The target is a bacterial peptide methionine sulfoxide reductase.

Target sequence: MTFAAKLVTLPLGTFRGLAQGKNWTVTRSLVSGGKGEKLVAEALDGSDYISLNLYHLGAGDLLRPCEMSETKVRRFVAALVPI

Starting minibinder sequence: GITIEQASVLYHAGAIEIVDAEAREKIPEEPLSPEARRAFEELGVTPESLAAFLRSHGFEVRDTRSGRVVAILDIDHLTEEQFDIIDRLVARPQ

Predicted starting complex, target first:
């Protein structure tokens, strides 16, 4: 499953999820009329944090991790299962 | 002025970096790649004119000492025109 395909399966708004053996509070929101979106996640135990912006462009999606690696955010989203 | 097609060539050559507003304070100073330098030369475009082009479309722009141009984007507040410019910027030039 591609990153974009996985992302669209996730609930909008705030939800709980399981990833990497941890429980997370995840917020997925649409911005700028749906042309952009944001995903932020905080591990419930305070051990880790995920932040990314995604631009939905005609040329394709542009993934912009916020102060973390692209690998980190891709791995997280791939593992994420809403509870 | 320059054209969006010229800016797109410069983007793909590494002369333009897109940075989200959340990371504004942590933009590293990086040298201009040989590819980006050649693209500036071949197009007859200066870093100053590229920055002015982006600013004319409402983008926040940070110049670097190397000549690399950084467009700082606030995804929450981009206009439809700005999204169109970004779309055309990242698309492969013809």
């Amino acid at each position: 499953m591609t990153f974009a395909a996985k992302l669209v399966t996730l609930p909008l708004g705030t939800f709980r999820g399981l990833a990497q053996g941890k429980n997370w509070t995840v917020t997925r929101s649409l911005v700028s009329g749906g042309k952009g979106e944001k995903l932020v996640a905080e591990a419930l135990d305070g051990s880790d944090y995920i932040s990314l912006n995604l631009y939905h462009l005609g040329a394709g999606d542009l993934l912009r991790p916020c102060e973390m690696s692209e690998t980190k955010v891709r791995r997280f989203v791939a593992a994420l299962v809403p509870i | 002025g320059i054209t969006i097609e010229q800016a797109s060539v410069l983007y793909h050559a590494g002369a333009i970096e897109i940075v989200d507003a959340e990371a504004r304070e942590k933009i590293p100073e990086e040298p201009l790649s040989p590819e980006a330098r050649r693209a500036f030369e071949e197009l007859g475009v200066t870093p100053e004119s590229l920055a002015a082009f982006l600013r004319s479309h409402g983008f926040e722009v940070r110049d670097t000492r190397s000549g690399r141009v950084v467009a700082i984007l606030d995804i929450d507040h981009l206009t439809e025109e700005q999204f169109d410019i970004i779309d055309r910027l990242v698309a492969r030039p013809q």

However plausible they look, all structures and binding effects described here are computed, not measured.

## Mutant 1: L73F

With L73F, predicted affinity decreases sharply. Binder Leu73, in strand 3, rests against target Tyr55, whereas the mutant cannot be placed reliably on the target. A phenylalanine ring may be too bulky for this spot. The starting sequence remains the working design.

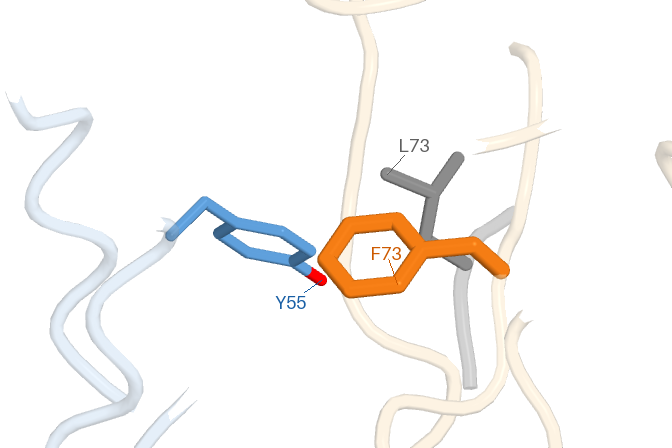
L73F beside target Tyr55, overlaid on the earlier pose, with the old side chain gray, the new one orange and target residues blue. In every panel, a dashed line is a polar contact in that particular model; the text goes by what most predictions agree on, which may be fewer bonds.

## Mutant 2: D87L

The D87L mutant is expected to be a much weaker binder. In helix 4, binder Asp87 touches target Leu57 and Gly58 and hydrogen-bonds to the backbone of Gly58 and Ala59. A leucine side chain cannot form such bonds, which may be why no dependable complex emerges.

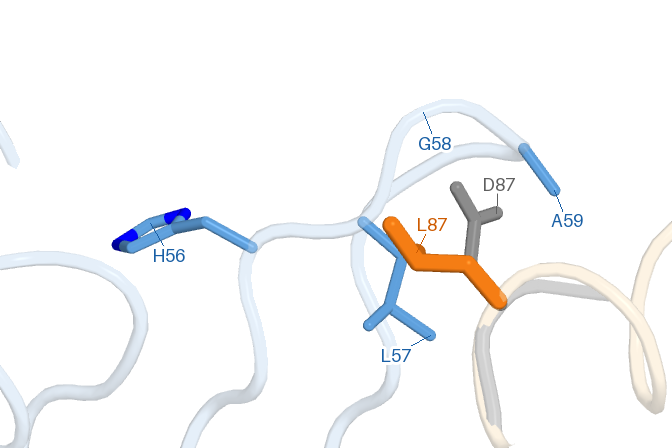
D87L, overlaid on the earlier pose, near target Leu57, Gly58 and Ala59.

## Mutant 3: D20Y

D20Y is computed to be highly unfavorable. Binder Asp20, in strand 1, hydrogen-bonds to target Asn53 and Tyr55 and lies against Arg64. The mutant's binding mode is uncertain, but a large ring could plausibly crowd these neighbors.

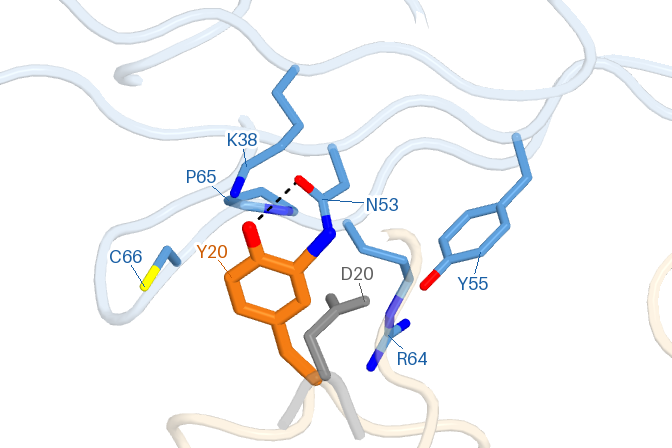
D20Y among target Asn53, Tyr55, Arg64 and Cys66.

## Mutant 4: I18D/L73Y

Predicted affinity falls steeply for I18D/L73Y. In the working design, Ile18 in strand 1 makes a backbone hydrogen bond to target Arg64, and binder Leu73 meets target Tyr55. The mutant has no trustworthy placement. Aspartate is a poor strand former, and tyrosine again puts a ring at position 73, but their effects cannot be separated.

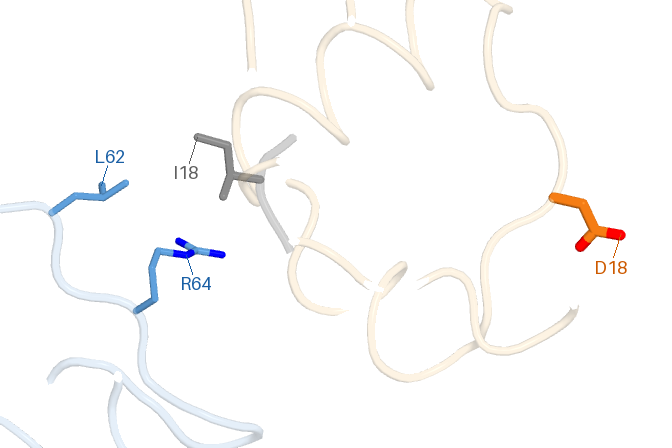
I18D, overlaid on the earlier pose, with target Leu62 and Arg64.

## Mutant 5: I75P

I75P is expected to give a weaker binder. From a binder loop, Ile75 nestles among target Val31, Gly36, Lys38, Asn53 and Tyr55 and makes a backbone hydrogen bond to Ser32. Proline restricts the backbone and lacks an amide hydrogen, so it may distort this arrangement, although the mutant's position is too uncertain to tell.

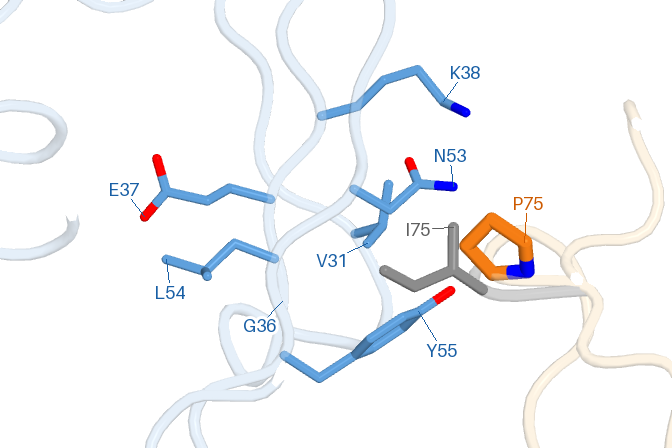
I75P surrounded by target Val31, Gly36, Lys38, Asn53 and Tyr55.

## Mutant 6: F83W

With F83W, predicted affinity increases. Binder Phe83, in helix 4, contacts target Ser32, Lys35 and Tyr55. Tryptophan keeps those partners, extends to target Gly36 and Leu57, and hydrogen-bonds to Ser32. Its broader ring and NH donor appear to suit this partly polar surface. The mutant becomes the working design.

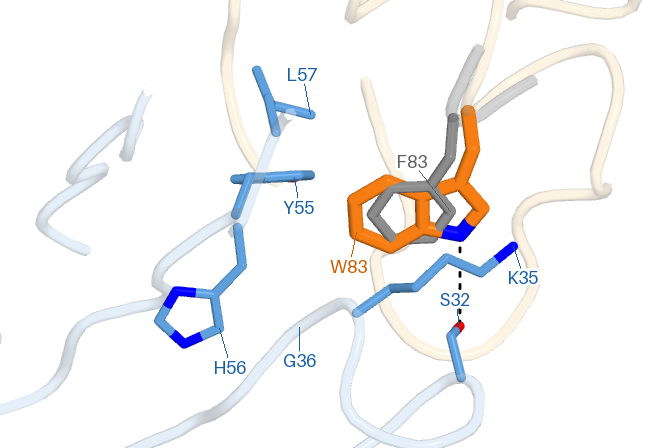
F83W against target Ser32, Lys35, Gly36, Tyr55 and Leu57.

## Mutant 7: D20T

The D20T substitution is computed to be strongly unfavorable. Binder Asp20 still hydrogen-bonds to target Asn53 and Tyr55 in the working design, while the threonine version yields no convincing complex. Threonine branches close to the backbone and may fit awkwardly without reproducing the aspartate's bonds.

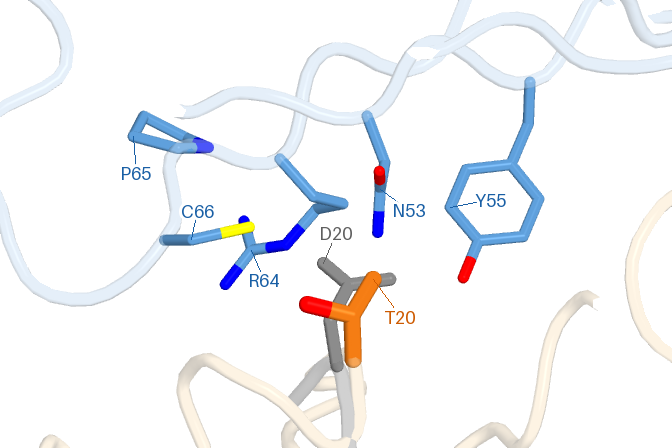
D20T, overlaid on the earlier pose, near target Asn53, Tyr55 and Arg64.

## Mutant 8: D87F

D87F greatly decreases predicted affinity. Binder Asp87 hydrogen-bonds to the target backbone at Gly58 and Ala59, and with phenylalanine the binding mode is unresolved. As with leucine, a hydrophobic side chain seems a poor partner for the exposed polar groups of this target loop.

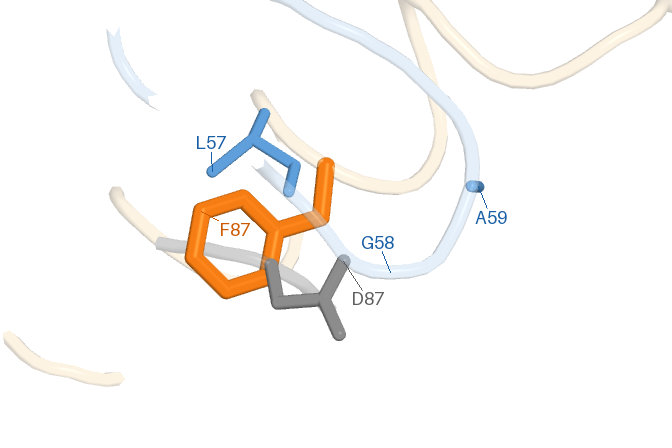
D87F next to target Leu57, Gly58 and Ala59.

## Mutant 9: D20A

The D20A mutant is expected to be a stronger binder. Alanine gives up the hydrogen bonds to target Asn53 and Tyr55 and touches Cys66 instead. The binder also loses the salt bridge from Glu17 to target Arg64, along with hydrogen bonds from Glu22 to target Asn53 and from Asp87 to the backbone of target Ala59.

These contact changes do not explain the gain. One possibility is that alanine avoids both the cost of burying a charge and the crowding of tyrosine or threonine. D20A joins F83W in the working design.

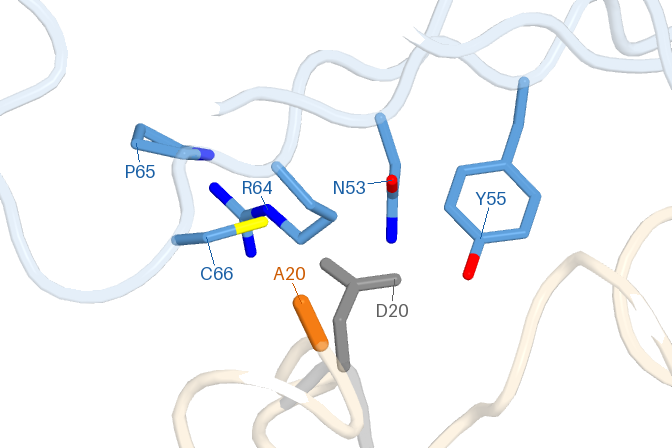
D20A with target Asn53, Tyr55, Arg64 and Cys66.

## Mutant 10: D76E

Predicted affinity is essentially unchanged by D76E. Either acid at this binder loop position forms a salt bridge with target Lys38. The longer glutamate also reaches target Val31, and binder Ile75 picks up a backbone hydrogen bond to target Ser32, with no evident benefit. The working design keeps Asp76.

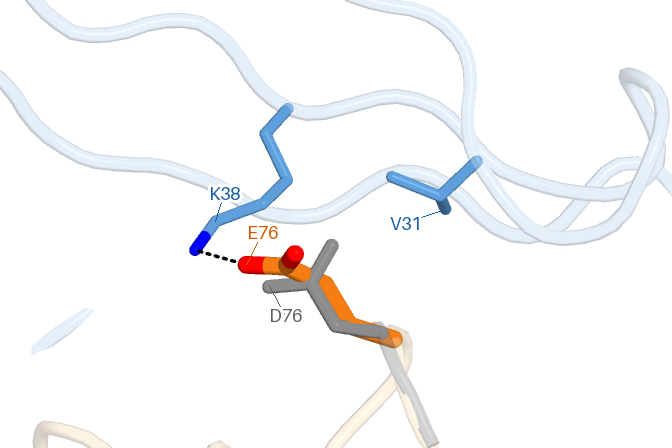
D76E beside target Val31 and Lys38.

## Mutant 11: D76E/V90T

Together, D76E/V90T is computed to be favorable. Binder Glu76 touches target Lys38 without the former salt bridge, and Thr90 in helix 4 leans on target Leu57 as valine does. Elsewhere, binder Glu22 gains contact with target Glu67, while binder Ile18 loses its backbone hydrogen bond to target Arg64.

Since D76E alone is neutral, V90T seems to matter, either by itself or in combination, though the contacts offer no clear reason. Both substitutions enter the working design.

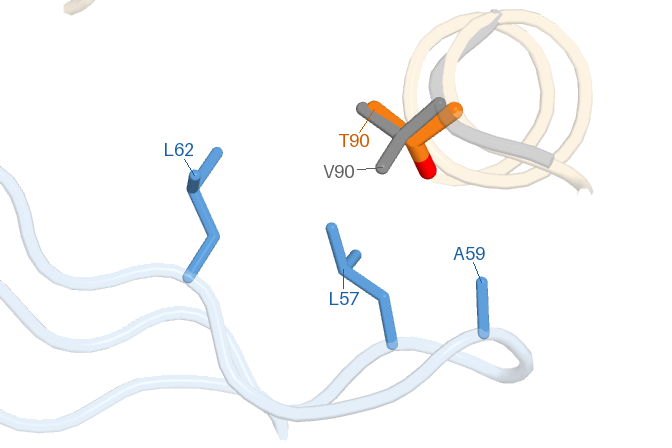
V90T near target Leu57, Ala59 and Leu62.

## Mutant 12: A23I/T90W

A23I/T90W is expected to make a far weaker binder. Ala23, in a binder loop, only grazes target Cys66, and binder Thr90 sits against target Leu57. No reliable arrangement is found for the mutant. Both substitutions add bulk, and either could obstruct the fit.

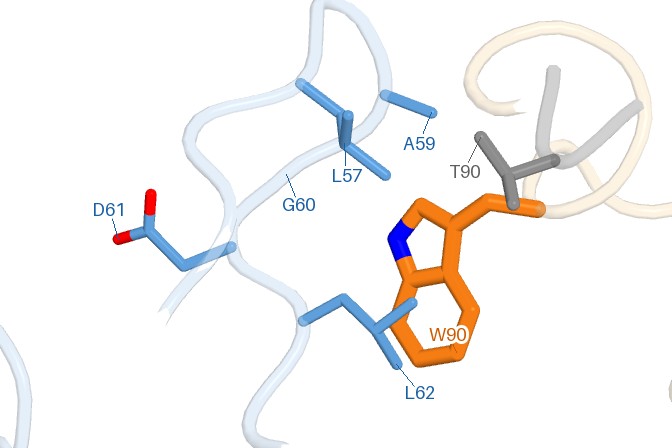
T90W alongside target Leu57, Ala59 and Leu62.

## Mutant 13: A91K

A91K is computed to be roughly neutral. Alanine and lysine alike make only glancing contact with target Ala59, suggesting that this binder loop position lies at the rim of the interface. The substitution is not carried forward.

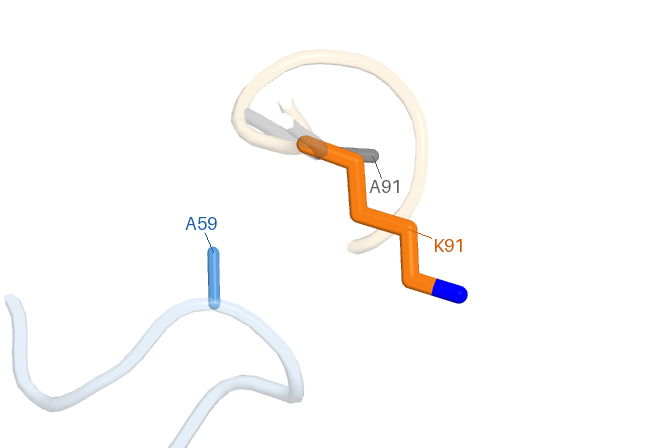
A91K next to target Ala59.

## Mutant 14: E76Y/A91D

For E76Y/A91D, predicted affinity decreases markedly. Binder Tyr76 keeps contact with target Lys38 and adds Val31, while binder Asp91 merely brushes target Ala59. However, binder Ile18 and Ile75 lose their packing against target Arg64 and Lys38, respectively. Removing an acid near the lysine could be costly, but neither substitution is tested alone.

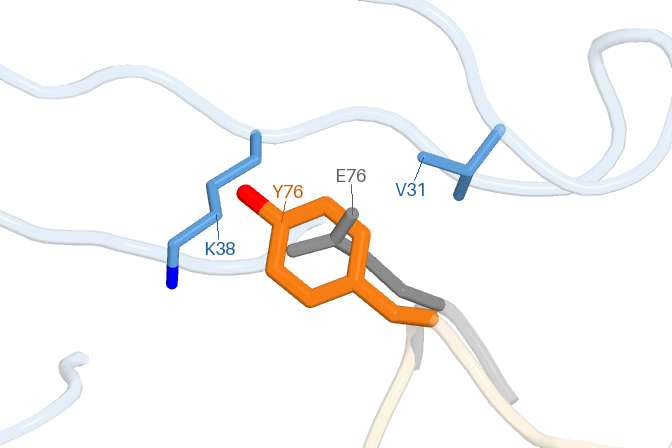
E76Y with target Val31 and Lys38.

## Mutant 15: E22D/D87I

The pair E22D/D87I is computed to be very unfavorable. Shortening binder loop residue Glu22 preserves contact with target Cys66 but forfeits the salt bridge to Lys38 and the contact with Glu67. Binder Ile87 skims target Leu57 and Gly58, with no hydrogen bond to the latter's backbone.

Other contacts shift too. Binder Glu76 now pairs with target Lys38, and binder Ala20 leaves target Cys66. Binder Ile18 reaches target Leu62 and trades packing on target Arg64 for a backbone hydrogen bond. The lost polar interactions at either substituted position could account for the result.

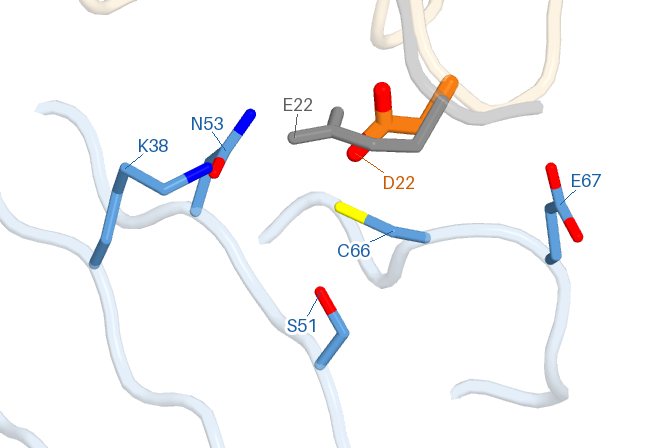
E22D near target Lys38, Asn53, Cys66 and Glu67.

## Mutant 16: W83Y

With W83Y, the design is expected to be a much weaker binder. Tyrosine retains target Ser32, Lys35 and Tyr55 as neighbors but misses Gly36, Leu57 and the Ser32 hydrogen bond, much like phenylalanine. Binder Glu22 and Thr90 also lose touch with target Glu67 and Leu57, respectively. Gains elsewhere, including a salt bridge from binder Glu76 to target Lys38, apparently cannot make up for the smaller ring. Trp83 stays.

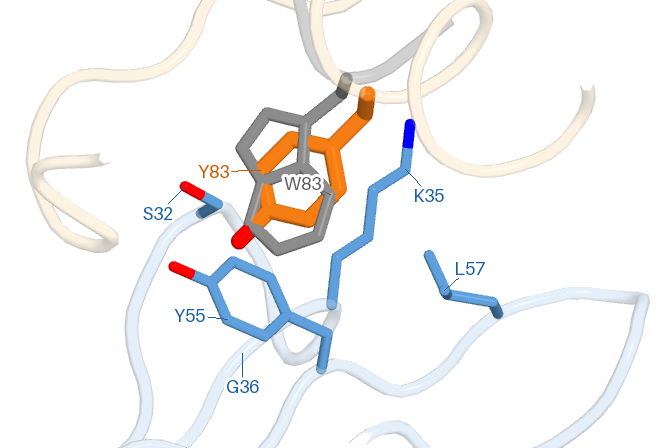
W83Y against target Ser32, Lys35, Gly36, Tyr55 and Leu57.

## What the target wants from a binder

The best design in the series is mutant 11, which carries D20A/D76E/F83W/V90T and is expected to be a far stronger binder than the starting design.

Final sequence: GITIEQASVLYHAGAIEIVAAEAREKIPEEPLSPEARRAFEELGVTPESLAAFLRSHGFEVRDTRSGRVVAILDIEHLTEEQWDIIDRLTARPQ

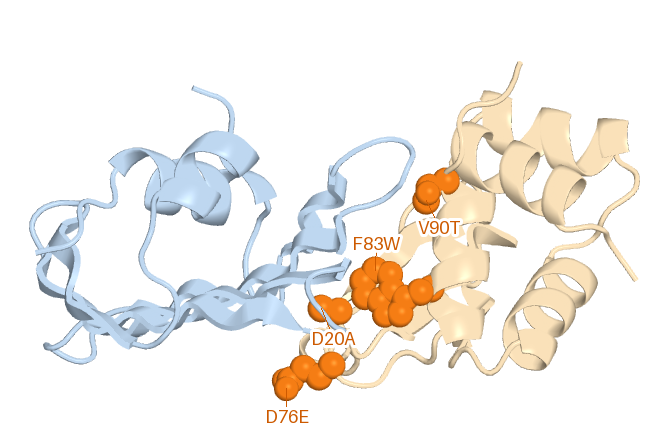
The final complex, with the target pale blue, the binder pale orange and side chains that differ from the start as orange spheres.

The predictions favor a hydrophobic center in which binder Leu73, Ile75 and Trp83 gather around target Tyr55, with binder Ile86 and Thr90 covering target Leu57. Tryptophan is preferred to smaller rings at position 83, probably for its reach and its hydrogen bond to target Ser32. Around this center, the favored binder has Asp87 bonding to the backbone of target Gly58, Glu22 reaching target Lys38, Ile18 against target Arg64, and a small Ala20 beside target Cys66. Binder position 76 accepts either acid, and position 91 tolerates lysine.

The predictions argue against an aromatic ring at binder position 73, proline at 75, tyrosine or threonine at 20, and hydrophobic side chains at 87. Aspartate at 18, 22 or 91, tyrosine at 76, and extra bulk at 23 or 90 also warrant caution, although each appears only alongside another substitution.